# Designing a nanobody against an SRPBCC domain-containing protein

The target is an SRPBCC domain-containing protein from Actinomycetes.

Target sequence: MSSYEARLTITREGAGLTARLALPGRTAQDALGAFTEPESLRKWWPGELTADLRRGGAYRVHFAPLGQTMTGVVEAYVPDERLVFTWGWAHELELAGRYQVAVSVHDQPDGTVLELQHGPRPGAELTPREGEVEGHLEGWEYFLPRLALAV

Starting nanobody, numbered sequentially along the chain: QVQLQESGGGLVQAGGSLRLSCAASGRTSSIDAMGWFRQAPGKEREFVAAVSWSGGSTYNADSVKGRFTISRDNAKNTVSLQMNSLKPEDTAVYYCAALRPPSGDFPPIPYWGQGTQVTVSS

Backbone model:
Amino acid sequence: MSSYEARLTITREGAGLTARLALPGRTAQDALGAFTEPESLRKWWPGELTADLRRGGAYRVHFAPLGQTMTGVVEAYVPDERLVFTWGWAHELELAGRYQVAVSVHDQPDGTVLELQHGPRPGAELTPREGEVEGHLEGWEYFLPRLALAV
Amino acid sequence: QVQLQESGGGLVQAGGSLRLSCAASGRTSSIDAMGWFRQAPGKEREFVAAVSWSGGSTYNADSVKGRFTISRDNAKNTVSLQMNSLKPEDTAVYYCAALRPPSGDFPPIPYWGQGTQVTVSS
């Protein structure tokens, strides 16, 4: 195939969004591995992952061209099924943990479906900064198709 | 949107020098860093050097430290890569990149130039 043909749908609601990405011919292990395995992650999210995949563990991605690190805390991890982490820039620690990313993967007869939710942590009261949710949407619209090509 | 104009590529003998230049235009106020990547035949595109817009910090890949120097001119939104002591292994297409973050807490989206060929003959 000369172009990627996975289907991506993103729906915005309030301060959050939900993305659904179909991954034909892939397993749940392949799909969740894109977020948990350093060699897989750097293919679509060009950074180096360091993660302690247990509740309370660190989830960090270092982007060498910026000399900057995205950092968060793993809130949940179920192998081949689900990963939830908080996420923000290390130099903006005040903002870290306001949002979370929850990734769930579901095997289907002909592949797998990755569902991603990016929004306020449960119980958090926050008003997004101007353009913030649009920025999250722009980012996932750019990177999720590249994830699909990399797995 | 950001437009990138590259210049300075070419053919040079091993041990020689080249200076690459890249100018950004358009909506440049959102650029977080600019820099250079390269891709040799049969290899993945790799990071070479970058400079941060806000703090002026520079970052170099280990393979080019001591030989390549990145610099910027904020008044012109231009970065340059001085490449000294060139080796045949430096032969690649060199791509200028502007790293533009989406709003919020998100990794920056790269915007690429068309690339310029650097060929180092032995």
């Amino acid at each position: 195939m000369s172009s990627y043909e996975a289907r991506l749908t993103i729906t915005r609601e309030g301060a959050g969004l939900t993305a659904r990405l179909a991954l034909p011919g892939r397993t749940a292990q392949d799909a969740l591995g894109a977020f948990t395995e350093p060699e897989s992650l750097r293919k679509w999210w060009p950074g180096e992952l360091t993660a302690d995949l247990r509740r309370g563990g660190a989830y960090r991605v270092h982007f060498a061209p910026l000399g900057q690190t995205m950092t968060g805390v793993v809130e949940a991890y179920v192998p081949d099924e689900r990963l939830v982490f908080t996420w923000g820039w290390a130099h903006e620690l005040e903002l870290a943990g306001r949002y979370q990313v929850a990734v769930s993967v579901h095997d289907q007869p002909d592949g797998t479906v990755l569902e991603l939710q990016h929004g306020p942590r449960p119980g958090a009261e926050l008003t997004p900064r101007e353009g913030e949710v649009e920025g999250h949407l722009e980012g996932w619209e750019y990177f999720l198709p590249r994830l699909a090509l990399a797995v | 949107q950001v437009q990138l104009q590259e210049s300075g590529g070419g053919l040079v003998q091993a041990g020689g020098s080249l200076r690459l230049s890249c100018a950004a235009s358009g909506r440049t106020s959102s650029i977080d860093a600019m820099g250079w990547f390269r891709q040799a035949p049969g290899k993945e595109r790799e990071f070479v050097a970058a400079v941060s817009w806000s703090g002026g910090s520079t970052y170099n890949a280990d393979s080019v430290k001591g030989r390549f120097t990145i610099s910027r001119d904020n008044a012109k939104n231009t970065v340059s890569l001085q490449m000294n002591s060139l080796k045949p292994e430096d032969t690649a297409v060199y791509y200028c990149a502007a790293l533009r973050p989406p709003s919020g807490d998100f990794p920056p989206i790269p915007y690429w130039g068309q690339g310029t060929q650097v060929t180092v003959s032995s």

Every structure and outcome here comes from computation, and none has been measured.

## Proline 102 to aspartate and proline 108 to leucine

In the binder's CDR3 loop, Pro102 rests on target helix residue Gly135, and Pro108 on target Leu66 and Trp89. Could aspartate and leucine here boost binding?

Result: No, predicted binding falls sharply. The variant has no reliable pose, so its contacts cannot be read. Losing both prolines may loosen the loop. The starting design remains the incumbent, the best so far.

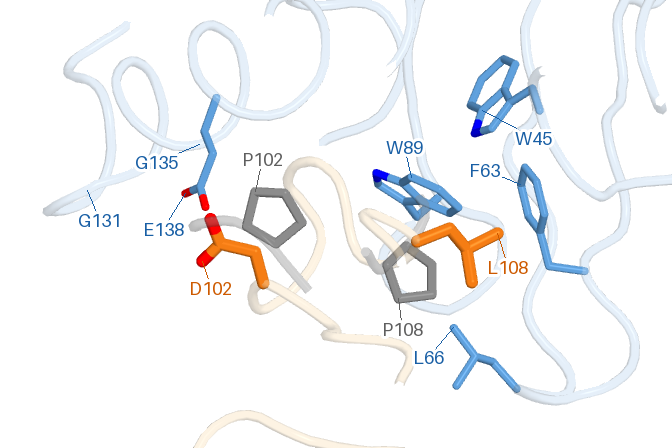
Proline 102 to aspartate and proline 108 to leucine near target Leu66, Trp89 and Gly135, with old side chains gray, new ones orange and target residues blue. Throughout, dashed lines are the polar contacts of just the one model drawn; the text goes by what most predictions agree on, which may be fewer bonds.

## Arginine 100 to asparagine and proline 108 to glycine

Binder Arg100, also in CDR3, forms a salt bridge with target Glu138, while Pro108 meets target Leu66 and Trp89. Can asparagine and glycine be regarded as beneficial?

Result: No, they are predicted to be highly detrimental. No convincing complex emerges. Asparagine lacks the charge for a salt bridge and glycine frees the backbone, so either could be responsible.

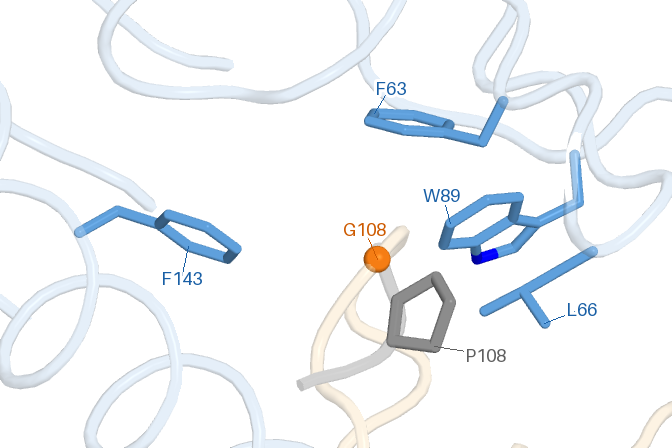
Proline 108 to glycine, beside target Phe63, Leu66 and Trp89.

## Leucine 99 to phenylalanine and phenylalanine 106 to methionine

In CDR3, Leu99 touches target Pro65 and Leu66. Binder Phe106 sits among target Trp87, His118, His136, Gly139, Trp140 and Phe143. Do these replacements leave binding unchanged?

Result: No, predicted binding goes up, and this variant becomes the incumbent. Phe99 lies against target Pro65, and Met106 against target His136, Gly139 and Trp140. The backbones of binder Gly104 and Asp105 gain hydrogen bonds to target Trp89 and His136, respectively, although some nearby packing is lost. Flexible methionine may let the loop settle differently, but neither change can be credited alone.

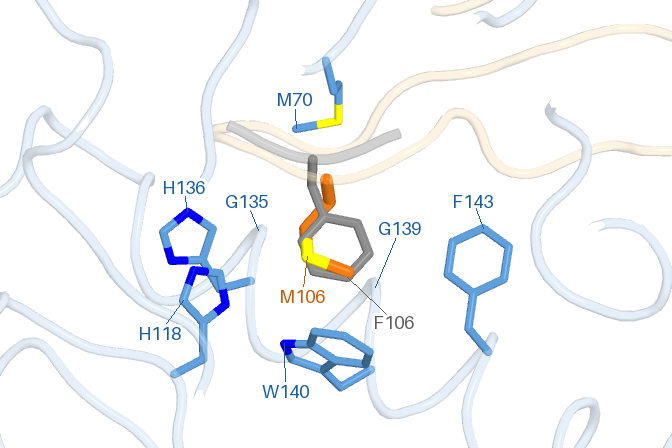
Phenylalanine 106 to methionine, among target His136, Gly139, Trp140 and Phe143.

## Isoleucine 109 to valine and proline 110 to phenylalanine

Late in CDR3, Ile109 covers target helix residues Glu138, Tyr142 and Phe143. Binder Pro110 touches target Pro46, Tyr142 and Phe143, and its backbone hydrogen-bonds to that tyrosine. What is the net effect of valine and phenylalanine here?

Result: A large net loss in predicted binding. The binder's placement becomes uncertain. Phenylalanine may be too bulky for the proline's niche, though valine's share is unknown.

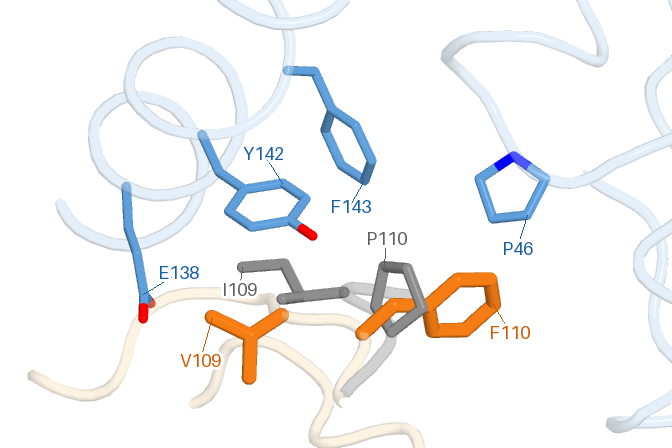
Isoleucine 109 to valine and proline 110 to phenylalanine, overlaid on the incumbent's pose near target Pro46 and Tyr142.

## Serine 103 to tyrosine and proline 107 to glutamine

Ser103 in CDR3 only grazes target Gly131, Glu132, Gly135 and His136. Binder Pro107 nestles against target Trp45, Phe63, Met70 and Phe143. How would you characterise binding with tyrosine and glutamine in their places?

Result: Severely impaired, by prediction. There is no dependable structure to inspect, but polar glutamine plausibly suits that hydrophobic pocket poorly, and tyrosine may crowd the target helix.

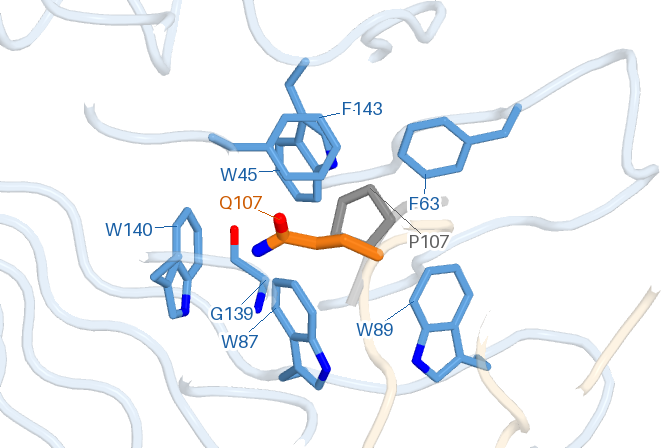
Proline 107 to glutamine, among target Trp45, Phe63 and Phe143.

## Alanine 33 to asparagine and isoleucine 109 to leucine

Ala33 in CDR1 brushes target Pro65 and Leu66, while Ile109 in CDR3 contacts target Glu138, Tyr142 and Phe143. Is complex formation favoured or disfavoured by these changes?

Result: Disfavoured in the prediction, so the incumbent stays. Asn33 hydrogen-bonds to the backbone of target Pro65 and touches Leu66 beside it. Binder Leu109 keeps isoleucine's partners, and Ser103 gains packing with target Gly131. These contacts do not explain the loss.

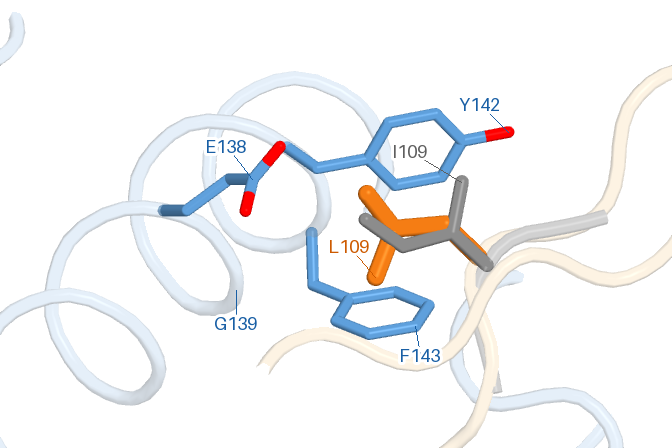
Isoleucine 109 to leucine, against target Glu138, Tyr142 and Phe143.

## Serine 103 to methionine and isoleucine 109 to leucine

Binder Ser103 skims the target around Gly131 and Gly135, and Ile109 lies on target Glu138, Tyr142 and Phe143. Could methionine and leucine at these CDR3 sites strengthen binding?

Result: No, binding is expected to weaken greatly. No clear pose is found. Leucine at 109 allowed one in the previous variant, which casts suspicion on the longer side chain at 103 without isolating it.

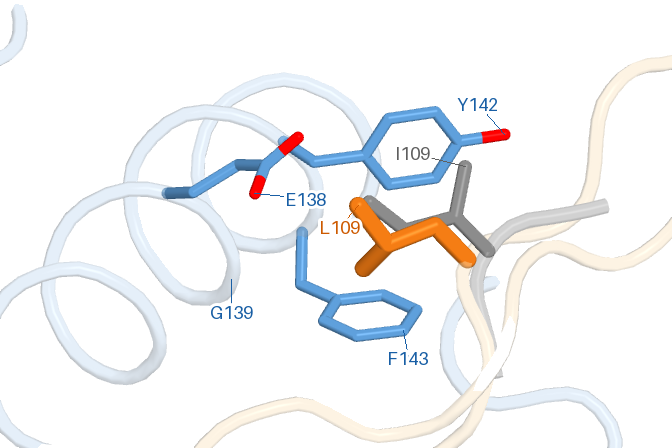
Isoleucine 109 to leucine, with target Glu138, Gly139, Tyr142 and Phe143.

## Glycine 104 to arginine and proline 108 to threonine

In the incumbent's CDR3, the Gly104 backbone hydrogen-bonds to target Trp89, and Pro108 touches target Phe63 and Leu66. Are arginine and threonine beneficial for engaging the target?

Result: No, they are computed to be strongly detrimental. The complex is left poorly defined. Glycine permits unusual backbone angles and proline restricts them, so replacing both may reshape the loop.

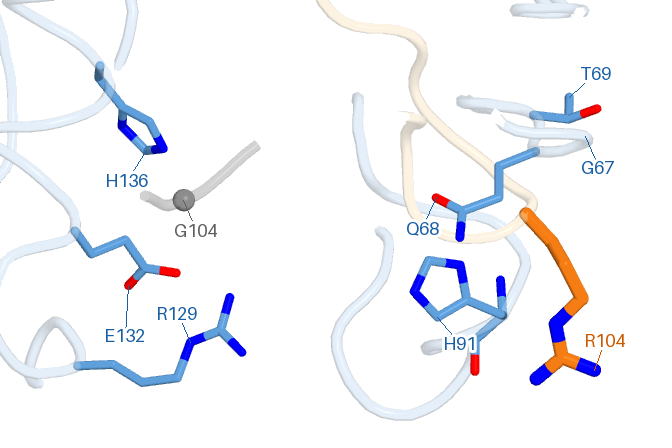
Glycine 104 to arginine, overlaid on the incumbent's pose near target His91, Arg129 and Glu132.

## Phenylalanine 99 to leucine and proline 108 to isoleucine

Binder Phe99 leans on target Pro65, and Pro108 on target Phe63 and Leu66. Does restoring leucine and introducing isoleucine in CDR3 leave binding unchanged?

Result: No, modelled binding goes down steeply, with no trustworthy pose. Since Leu99 was compatible with the starting complex, losing Pro108 is the likelier cause.

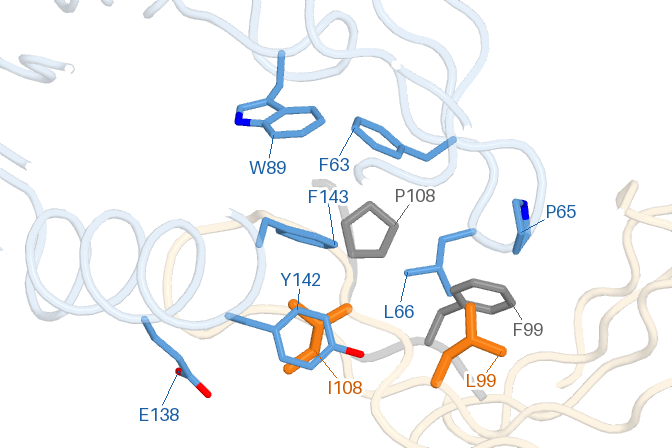
Phenylalanine 99 to leucine and proline 108 to isoleucine, near target Phe63, Pro65 and Leu66.

## Aspartate 105 to glutamine and isoleucine 109 to valine

Asp105 in CDR3 touches target Gly88, bonds through its backbone to target Trp87 and His136, and lies near target Glu92 and Glu132, which share its charge. Binder Ile109 meets target Glu138, Tyr142 and Phe143. What is the net effect of glutamine and valine?

Result: A net gain in predicted binding, and both changes enter the incumbent. Gln105 hydrogen-bonds to both target glutamates and the Trp89 backbone, keeps the His136 bond, and contacts target Gly88, Leu95 and Tyr99. Val109 holds target Glu138 and Tyr142 but loses Phe143. Trading charge repulsion for hydrogen bonds is a plausible explanation, although the changes are not tested separately.

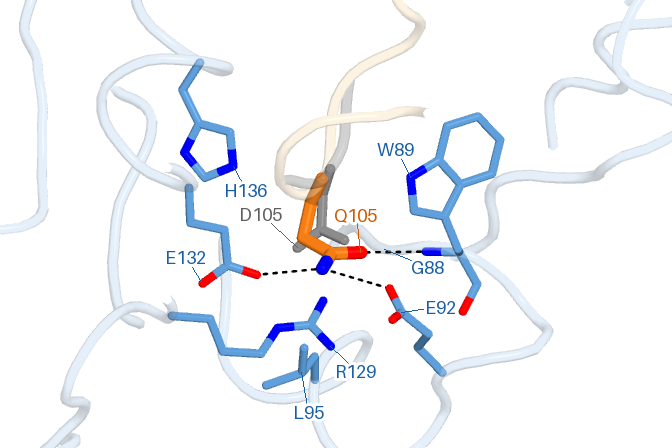
Aspartate 105 to glutamine, among target Trp89, Glu92, Glu132 and His136.

## Serine 103 to tyrosine and proline 108 to phenylalanine

Binder Ser103 now hydrogen-bonds to the backbone of target Gly131, while Pro108 rests on target Leu66. How does binding fare with aromatic rings at both CDR3 sites?

Result: It is predicted to be greatly impaired. The variant cannot be placed reliably. Tyrosine probably cannot reproduce serine's short hydrogen bond, and phenylalanine lacks proline's backbone constraint.

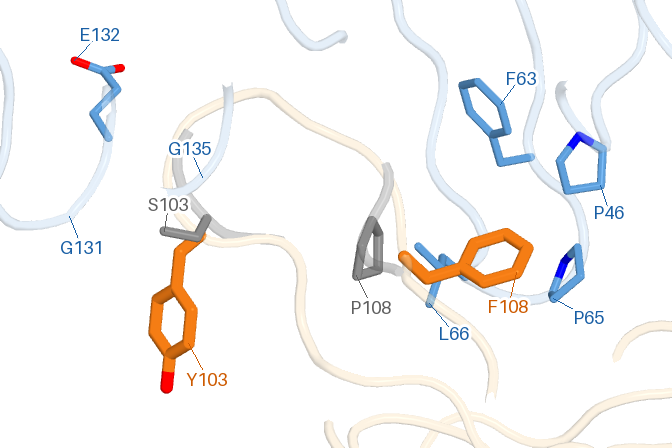
Serine 103 to tyrosine and proline 108 to phenylalanine, near target Leu66 and Gly131.

## Glycine 104 to aspartate and valine 109 to leucine

In CDR3, Gly104 makes its backbone bond to target Trp89, and Val109 touches target Glu138 and Tyr142. Do aspartate and leucine favour or disfavour complex formation?

Result: It is heavily disfavoured in the prediction, and the contacts are uncertain. Aspartate may strain a turn that needs glycine, and it brings negative charge toward an acidic region. Leucine may add to the cost.

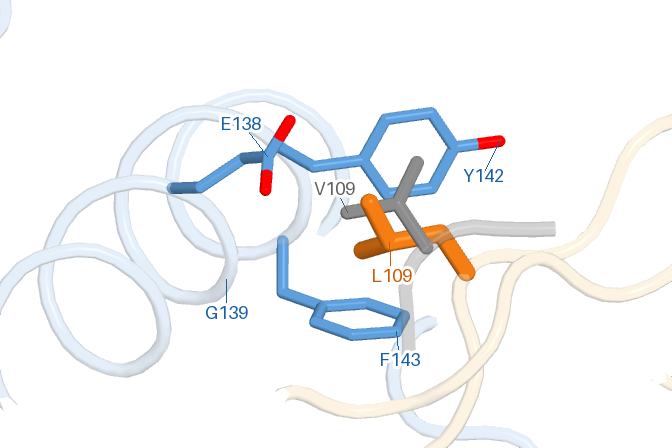
Valine 109 to leucine, beside target Glu138, Tyr142 and Phe143.

## Glutamine 105 to arginine and methionine 106 to phenylalanine

Gln105 in CDR3 hydrogen-bonds with target Trp89, Glu92, Glu132 and His136. Binder Met106 fits against target His136, Gly139, Trp140 and Phe143. Could arginine and a restored phenylalanine boost binding?

Result: No, computed binding drops sharply, without a credible pose. The starting complex accommodated Phe106, so arginine may be too long for glutamine's site despite its complementary charge. Phenylalanine could also undo the loop's newer fit.

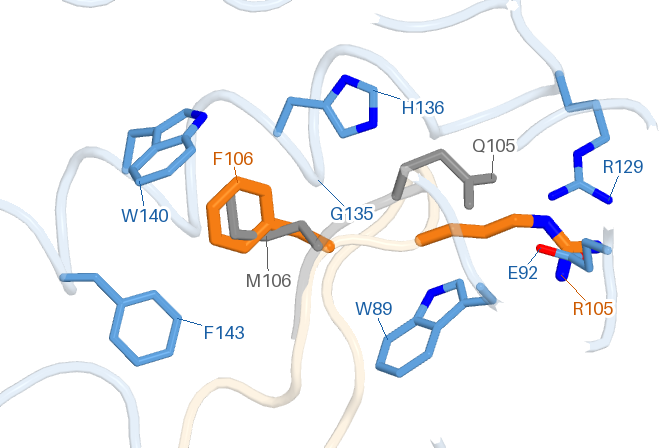
Glutamine 105 to arginine and methionine 106 to phenylalanine, overlaid on the incumbent's pose near target Glu92, Arg129 and Trp140.

## Proline 101 to leucine and valine 109 to isoleucine

Pro101 in CDR3 has no consistent contact with the target, while Val109 touches target Glu138 and Tyr142. Can leucine and a return to isoleucine be regarded as beneficial?

Result: Yes, they are predicted to be beneficial, and the variant becomes the incumbent. Leu101 reaches target Leu66 and Trp89, and Ile109 regains target Phe143. Among other shifts, binder Tyr59 gains a hydrogen bond to the target's Leu66 backbone, while binder Phe99 and Pro102 release target Leu66 and Trp89, respectively. Better hydrophobic packing from either change may account for the gain.

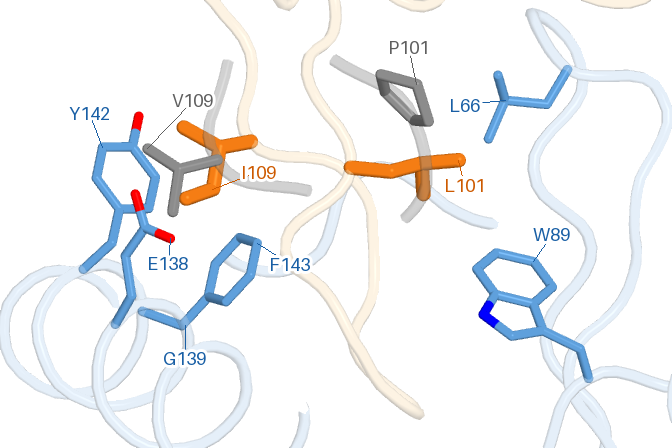
Proline 101 to leucine and valine 109 to isoleucine, with target Leu66, Trp89, Tyr142 and Phe143.

## Tyrosine 59 to methionine and glycine 104 to alanine

Tyr59 in CDR2 lies along target Pro65, Leu66 and Gly67 and hydrogen-bonds to the Leu66 backbone. Gly104 in CDR3 bonds to target Trp89. Do methionine and alanine leave binding unchanged?

Result: No, predicted binding goes far down. Met59 retains only target Gly67. Ala104 loses the backbone bond and merely skims target Met70, Gly88, Trp89 and Glu92. Binder Leu101 also slips off target Leu66. Contacts gained elsewhere apparently cannot offset the lost bonds and packing.

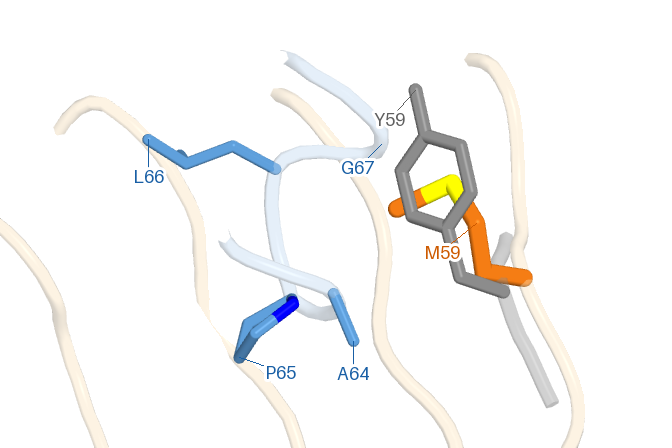
Tyrosine 59 to methionine, beside target Pro65, Leu66 and Gly67.

## What this target wants from a binder

The best design carries leucine 99 to phenylalanine, proline 101 to leucine, aspartate 105 to glutamine and phenylalanine 106 to methionine. Its interface is modelled with confidence, and its predicted binding is far better than the starting design's.

Its sequence: QVQLQESGGGLVQAGGSLRLSCAASGRTSSIDAMGWFRQAPGKEREFVAAVSWSGGSTYNADSVKGRFTISRDNAKNTVSLQMNSLKPEDTAVYYCAAFRLPSGQMPPIPYWGQGTQVTVSS

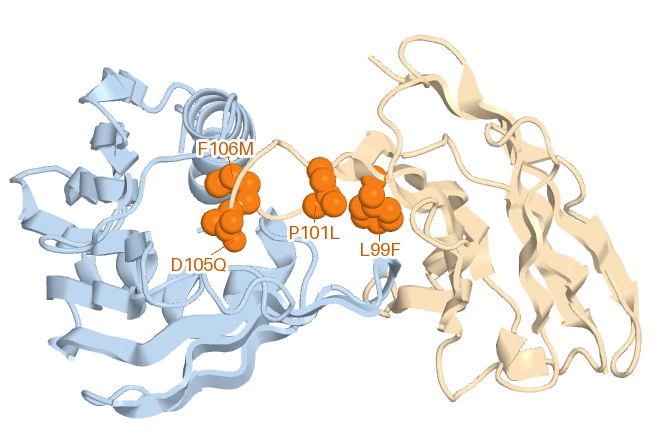
The whole final complex, with the target pale blue, the binder pale orange and side chains that differ from the start as orange spheres.

The predictions favour a largely hydrophobic CDR3 spread across the target's aromatic residues. Binder Met106, Ile109 and Pro110 line the target helix from His136 to Phe143, with Arg100 pairing with target Glu138. Binder Pro107 occupies the pocket at target Trp45 and Phe63, and Leu101 covers target Leu66 and Trp89. The aromatic binder residues Phe37, Phe47, Tyr59 and Phe99 surround target Pro65. Near target Glu92, the favoured residue at binder position 105 is neutral, hydrogen-bonding glutamine.

Because changes come in pairs, advice on single positions is an inference. The predictions favour keeping the binder's small Ser103, flexible Gly104 and prolines at 107, 108 and 110, with isoleucine or valine at 109. They argue against bulk at 103, any side chain at 104, charge at 105, leucine at 109, and giving up the polar contacts of Tyr59 or Arg100.